The target is a sigma factor from Reyranella, or possibly one domain of it. Sigma factors direct bacterial RNA polymerase to promoters. The site studied here is mainly helical, with an adjoining loop, and the binder is a nanobody, numbered sequentially along its chain. All structures and all changes in binding came from computation, not experiment.

Target sequence: MTISSIALPAAPTPALCRQWYERHDISAAVGLARRHRQLVVDIAASYAANGRPCSDLIAEGQVGLMRAICRFDPDGGFCFEVCAALHVHAAIFDRVRGRAG

Starting nanobody: EVQLVESGGGLVQPGGSLRLSCAASGRTSDIYAMGWFRQAPGKGRELVASIIVIRGATYYPDSVEGRFTISRDNAKRMVYLQMNSLRAEDTAVYYCAAILRGDPNLNFQYWGQGTQVTVSS

This is the structural model for those sequences.
């Protein structure tokens, strides 16, 4: 860990996506996951009756976020956050649908 | 198989408004998400609005925030893009696109032919 640890600004999301996409830089993938943790919580909350998502919904959303990180193409014409939303919604919806039975 | 047909493009003055329409046919019950993309000459294709059908959630890039609205009319199998406060940089061919359920990559697989929007003073 060099001069870029805690005190420096984190790289912007497009740069992290490029680092992961082109070089499979694990720290970029970790950075993307950490930065978008709140996105997962917010989407999961939209599926909770009282707006307070349980840990299972958040965990399913995190799986969706990881799929987005693994599959995102930074040259595909849309931003990472849209790709993440698509995958997070899909993962949570499948979980909720299975629990509705 | 899904078919998408755009309409509503045209010439408009800066500051004006335009509404694009996308008629969907075929296996429309399998659609997971719809989006509007645009492509200006010499530039890459850019998403300007998306809607995730199962929850009605919408997402927009910063470049169009507050000016563009995607909406859906299930009864007519239509998706719309309302564009307000148009600027010269909004000039592009606009495409409607769809993601079907069951695609593990959630890629936009189906595309319309495009409709030209020109914003000129």
């Amino acid at each position: 860990m060099t001069i870029s640890s805690i005190a420096l600004p984190a790289a912007p999301t497009p740069a992290l996506c490029r680092q992961w996409y082109e070089r499979h830089d694990i720290s970029a993938a970790v950075g993307l996951a950490r930065r978008h943790r709140q996105l997962v919580v917010d989407i999961a909350a939209s599926y909770a009756a009282n707006g307070r998502p349980c840990s299972d919904l958040i965990a399913e959303g995190q799986v969706g976020l990881m799929r987005a990180i693994c599959r995102f193409d930074p040259d595909g014409g849309f931003c990472f956050e849209v790709c993440a939303a698509l995958h997070v919604h899909a993962a949570i919806f499948d979980r909720v649908r299975g629990r509705a039975g | 198989e899904v078919q998408l047909v755009e309409s509503g493009g045209g010439l408009v003055q800066p500051g004006g408004s335009l509404r694009l329409s996308c008629a969907a046919s075929g296996r429309t019950s399998d659609i997971y998400a719809m989006g509007w993309f645009r492509q200006a000459p010499g530039k890459g294709r850019e998403l300007v609005a998306s809607i995730i059908v199962i929850r009605g959630a919408t997402y927009y890039p910063d470049s169009v925030e507050g000016r563009f609205t995607i909406s859906r009319d299930n009864a007519k199998r239509m998706v719309y893009l309302q564009m307000n406060s148009l600027r010269a940089e909004d000039t592009a061919v606009y495409y409607c696109a769809a993601i079907l359920r069951g695609d593990p990559n959630l890629n936009f697989q189906y595309w319309g032919q495009g409709t030209q929007v020109t914003v000129s003073s």

At the outset, the nanobody's framework lay against the target's loop at G77 and F78, while its three CDR loops reached helical residues including Y47, L86, H87, H89 and F93. Below, changed residues always belong to the binder, and the residues they touch to the target.

The first variant was A33I/P104D/L106F. A33 had grazed L86, P104 had grazed R71 and H87, and L106 had rested on L86 and H87. Predicted binding was much weaker, and no reliable pose emerged. Larger side chains at 33 and 106 may have crowded the surface around L86.

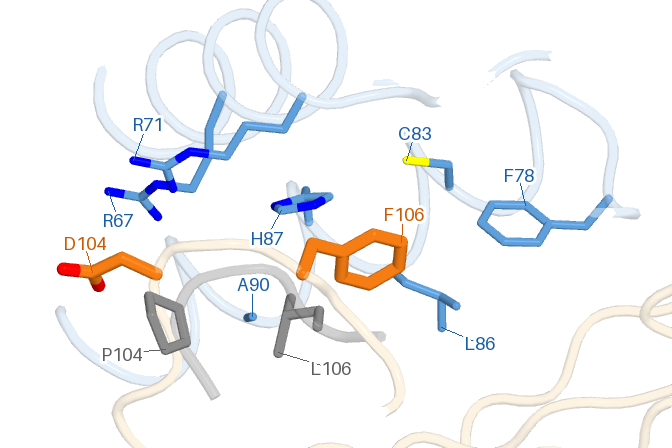
Binder changes L106F and P104D near target R71, L86 and H87, with old side chains gray, new ones orange and target residues blue. Only one of the repeated predictions is pictured each time, with dashes for its possible hydrogen bonds; the text follows the consensus of the predictions, so the two can differ.

R55D/R101E/P104A reversed two charges and removed a proline. R55 had hydrogen-bonded to the S46 backbone and lain against Y47 and H89, R101 had sat near the similarly charged R97, and P104 had made only glancing contacts. The combination was predicted to be very harmful, leaving the binder without a credible placement. Any relief of repulsion at 101 was apparently outweighed, perhaps because a short acid suited position 55 poorly.

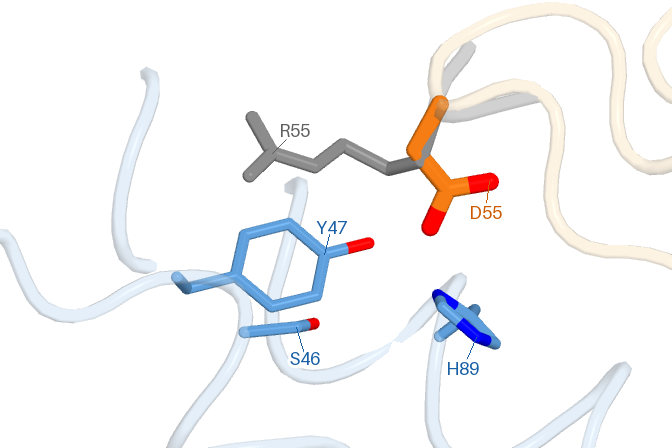
R55D beside target S46, Y47 and H89.

P104D/N105P/L106T rewrote three consecutive CDR3 residues, including N105, which had made a backbone hydrogen bond with H87, and L106, the neighbor of L86 and H87. Predicted binding was stronger, and this became the running best. P105 settled against L86, H87 and A90, and T106 against F78, C83 and L86, while D104 only brushed R71 and H87. Elsewhere, binder D103 gained a backbone hydrogen bond to R71, Y59 reached V82 and P61 reached C79, although I99 left L86. Proline's rigid ring and the smaller threonine may together have seated the loop better.

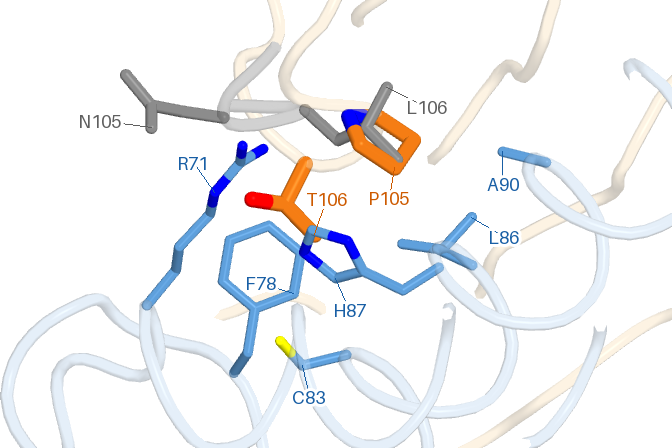
L106T and N105P among target F78, C83, L86, H87 and A90.

I54L/D103W/T106W altered the contact of I54 with F93, the residue bonded to R71, and the newly placed threonine. The variant was predicted to bind far more weakly and could not be placed with confidence. Two tryptophans were probably too bulky for this stretch of CDR3.

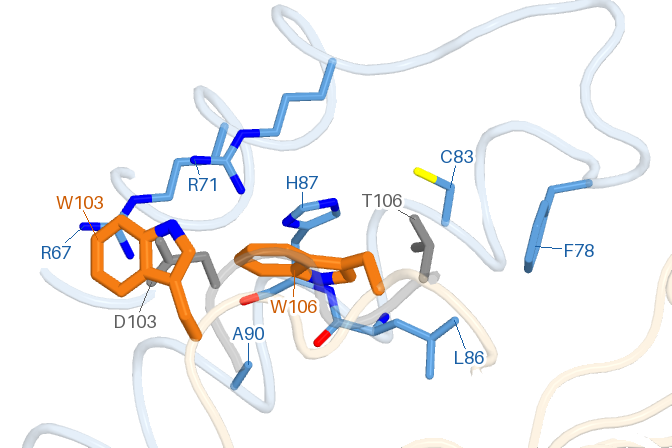
T106W and D103W near target R71, F78, C83 and L86.

In Y32F/M34V/I54E/L100R, Y32 had touched A90 and hydrogen-bonded to the backbone of L86 and A90, and I54 had touched F93. M34 and L100 had no lasting contacts. The changes were predicted to be helpful and were all carried forward. F32 lay against H89 and A90, E54 still met F93, and V34 and R100 stayed clear of the target. Binder I52 lost L86, and D103 lost its bond to R71. The contacts do not readily explain the gain, but the tyrosine hydroxyl was evidently dispensable.

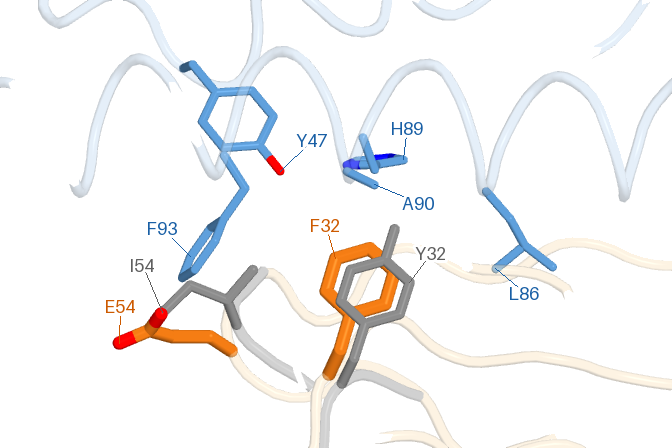
Y32F and I54E near target H89, A90 and F93.

F32L/Y59E/P105E/T106A replaced four packing residues. F32, P105 and T106 had held the contacts just described, and Y59 had covered V82, A85 and H89, also hydrogen-bonding to H89. Predicted binding fell sharply, with no dependable pose. Exchanging rings for charged or smaller groups likely uncovered a largely nonpolar surface.

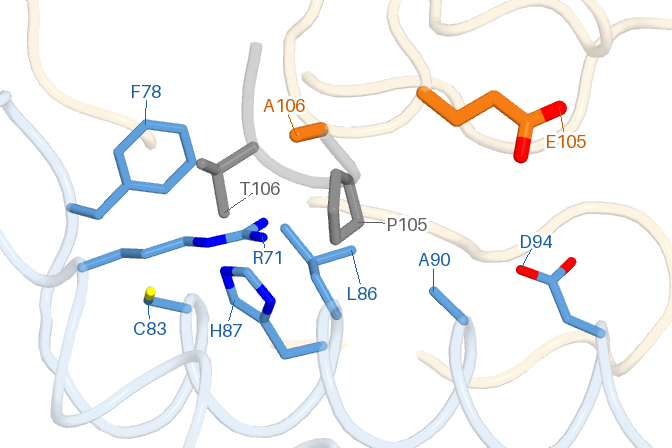
T106A and P105E near target F78, C83, L86 and H87.

S50M/R55M/Y59T changed CDR2, where S50 had skimmed V82, R55 had engaged S46 and Y47, and Y59 had spanned V82 to H89. Binding was predicted to be much weaker. M50 reached L86, M55 met Y47 and F93, and binder I99 regained L86, but T59 kept only V82. Both hydrogen bonds disappeared, as did the framework contacts of E46 with G77 and P61 with C79. The added nonpolar contacts seemingly could not make up for these losses.

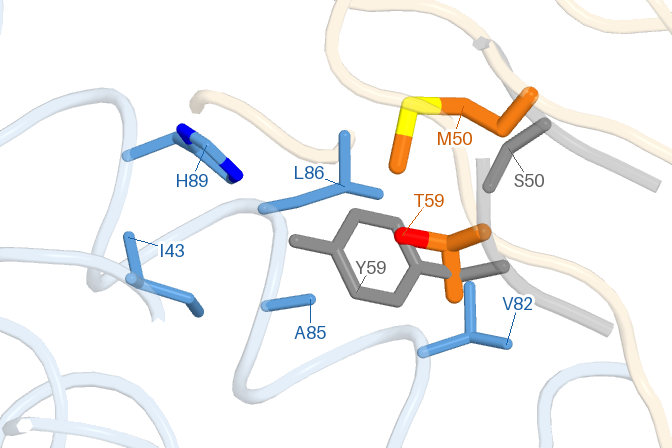
Y59T and S50M near target V82, A85, L86 and H89.

S50K/Y59M/D104A/T106N again replaced S50 and Y59, along with D104, at the fringe of R71 and H87, and T106, against F78, C83 and L86. This was predicted to be severely harmful, and the pose became uncertain. Lysine may have brought an unpaired charge beside V82 just as the neighboring aromatic ring was lost.

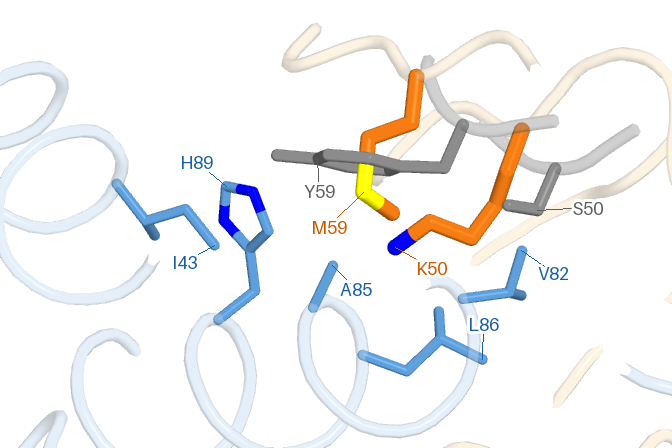
Y59M and S50K near target V82, L86 and H89.

R55N/Y59F/F108Y shortened the arginine bonded to S46, took the hydroxyl from Y59 and added one to F108, which had rested on F78 and L86. Predicted binding dropped steeply. N55 scarcely reached Y47 and H89, and Y108 kept only F78. F59 retained its packing and added L86, but could not hydrogen-bond to H89. Binder F32 gained F93, while E46 lost G77. The missing hydroxyl at 59 may have mattered, though it was not tested alone.

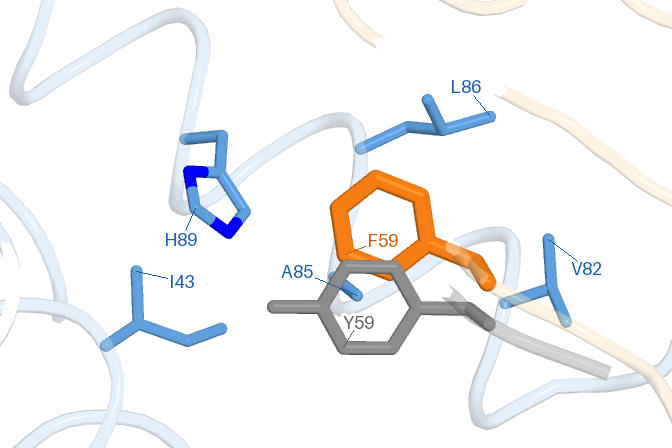
Y59F beside target V82, A85, L86 and H89.

D30S/I99V/R101M changed two residues without persistent contacts, plus R101, which had lain on F93 close to the positive R97. Stronger binding was predicted, making this the running best. M101 packed against both F93 and R97, binder F32 gained F93, and S30 and V99 remained out of contact. Methionine plausibly preserved a long packing surface while removing repulsion, although the other changes may have contributed.

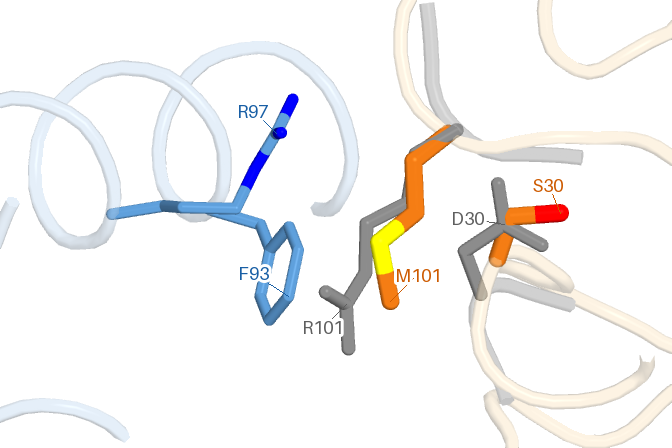
R101M and D30S, shown with target F93 and R97.

F32A/R55L/F108K removed the rings lying on H89, A90 and F93 and on F78 and L86, together with the arginine at S46 and Y47. Predicted binding was far weaker, and the nanobody adopted a different pose. There A32 touched L86, L55 touched I43 and K108 had no stable partner. The two phenylalanines had probably helped hold the original orientation.

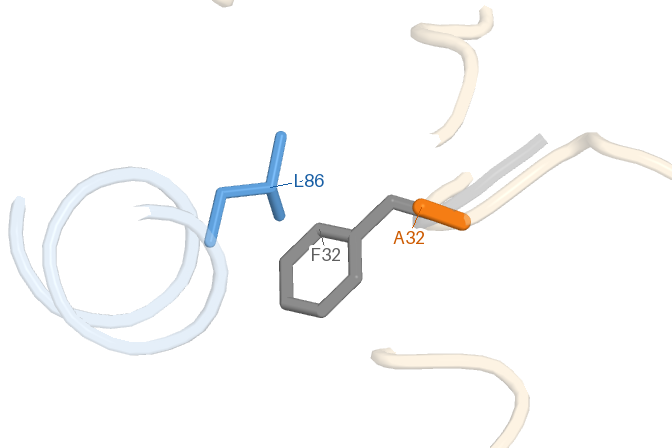
F32A beside target L86.

Before S50M/I52L/Y59W/G102D, S50 had brushed V82 and L86, I52 and Y59 had both met H89, and G102 had skirted D94 and R97. The set was predicted to be strongly harmful. M50 packed on L86 and L52 kept H89, but W59 lay on C79 and V82, away from H89, and D102 found no partner. Binder F32 lost F93, E46 lost G77 and P61 lost C79. The larger residues may have displaced the binder enough to loosen these contacts.

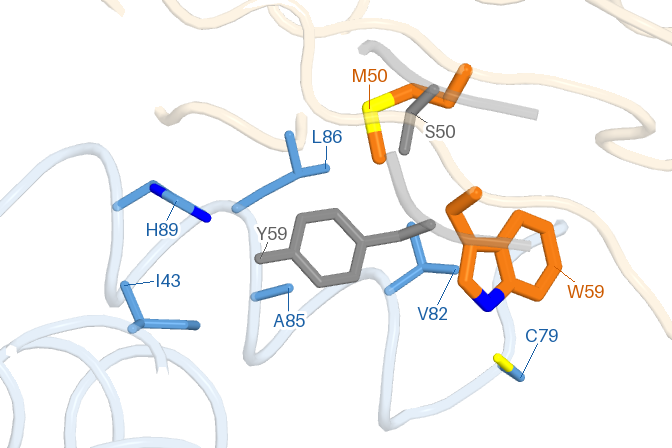
Y59W and S50M near target C79, V82, L86 and H89.

S50L/E54Q/R55T changed the serine near V82 and L86, the glutamate on F93 and the arginine at S46 and Y47. It was predicted to be harmless but no real gain, so the running best stood. L50 packed against V82 and L86, Q54 kept F93, and T55 met Y47 and H89 without bonding to S46. Binder D104 lost a salt bridge that it made with R71 in the running best, and T106 lost C83. New packing may have offset the losses. With Y59 intact, neither a small residue at 50 nor arginine at 55 appeared essential.

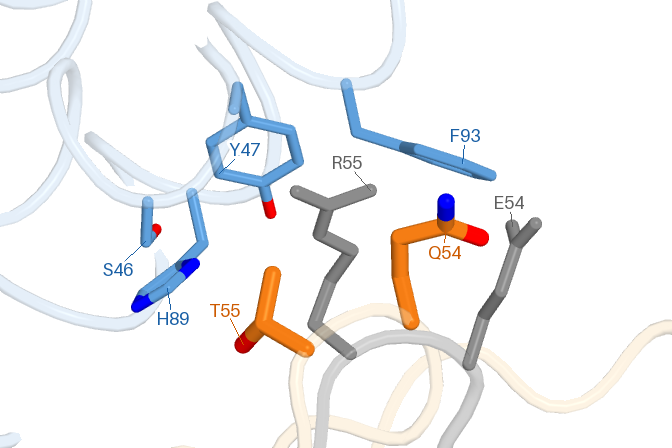
R55T and E54Q near target S46, Y47, H89 and F93.

F32H/S50M/R55F/D104L replaced the ring on H89, A90 and F93, the same serine and arginine, and the acidic partner of R71. Much weaker binding was predicted, without a trustworthy pose. A more polar ring at 32 and the loss of the charge pair were possible causes.

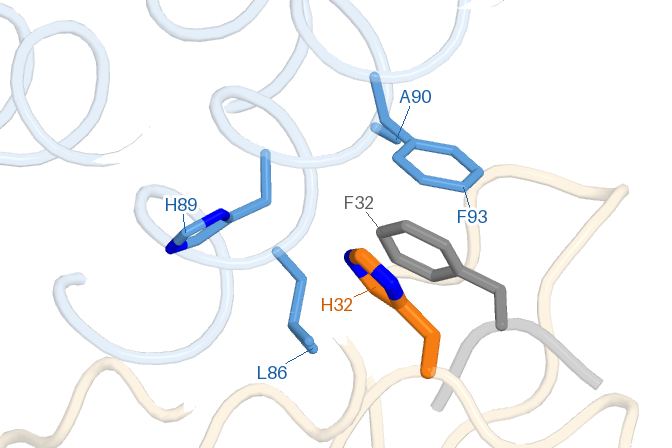
F32H near target H89, A90 and F93.

F32Y/R55D/D104Y/P105S revisited three of those positions and removed the proline lying on L86, H87 and A90. It too was predicted to be very harmful, with no settled placement. Tyrosine at 32 had been accommodated earlier, so the other changes were the likelier causes.

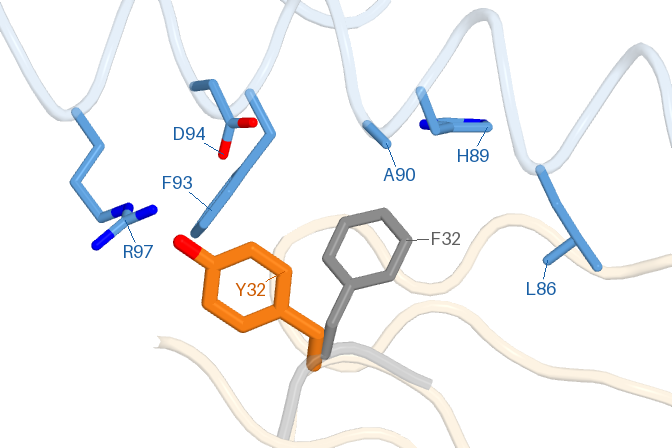
F32Y near target L86, H89, A90 and F93.

D104S/P105I/T106I altered the salt bridge to R71, the proline, and the threonine on F78 and C83. Predicted binding weakened greatly, and no convincing pose was found. Both isoleucines offered nonpolar surface, which suggested that the loop's shape and charge mattered more than hydrophobicity alone.

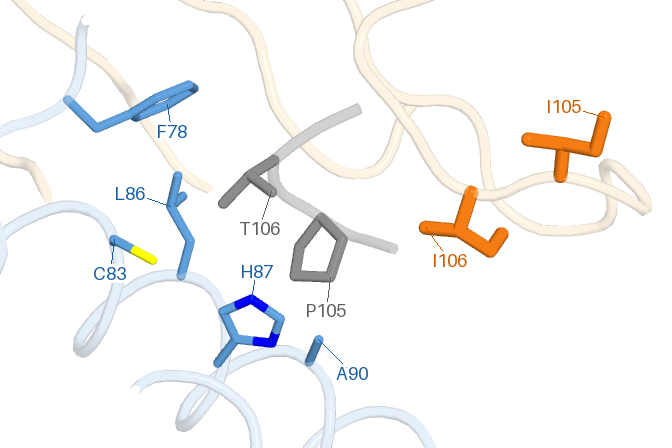
T106I and P105I near target F78, C83, L86 and H87.

The best design overall combined P104D/N105P/L106T, Y32F/M34V/I54E/L100R and D30S/I99V/R101M. Its predicted binding was far stronger than that of the starting nanobody, and its interface was modelled with confidence.

Final nanobody: EVQLVESGGGLVQPGGSLRLSCAASGRTSSIFAVGWFRQAPGKGRELVASIIVERGATYYPDSVEGRFTISRDNAKRMVYLQMNSLRAEDTAVYYCAAVRMGDDPTNFQYWGQGTQVTVSS

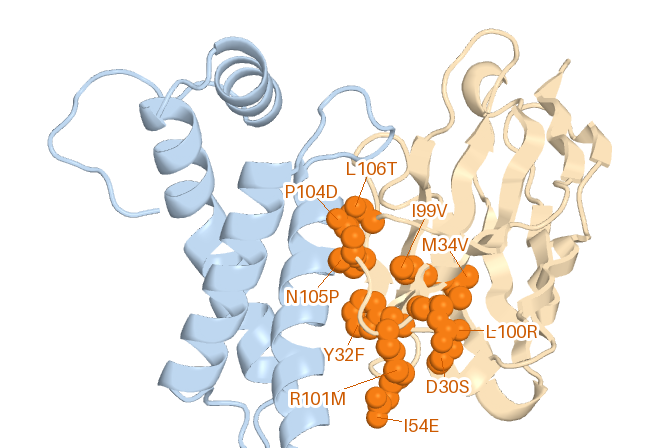
The final complex, with the target pale blue, the binder pale orange and side chains that differ from the start as orange spheres.

For this target, the predictions favored close nonpolar packing with a few well-placed polar bonds. Binder F37, L47 and F108 covered target F78, and L47 also bonded backbone to backbone with G77. Along the helix, the preferred residues were phenylalanine at 32 against H89, A90 and F93, and tyrosine at 59, packing on V82 and A85 while hydrogen-bonding to H89. In CDR3, the predictions favored a long neutral side chain at 101 beside R97, an acid at 104 for R71, proline at 105 over L86 and H87, and a compact threonine at 106. Positions 50, 54 and 55 allowed some variation.

The predictions disfavored variants that replaced Y59, removed the ring at 32, put aromatic bulk at 106, placed an acid at 55 or disturbed the D104, P105 and T106 segment. Because every variant carried several changes, these preferences remained inferences from combinations.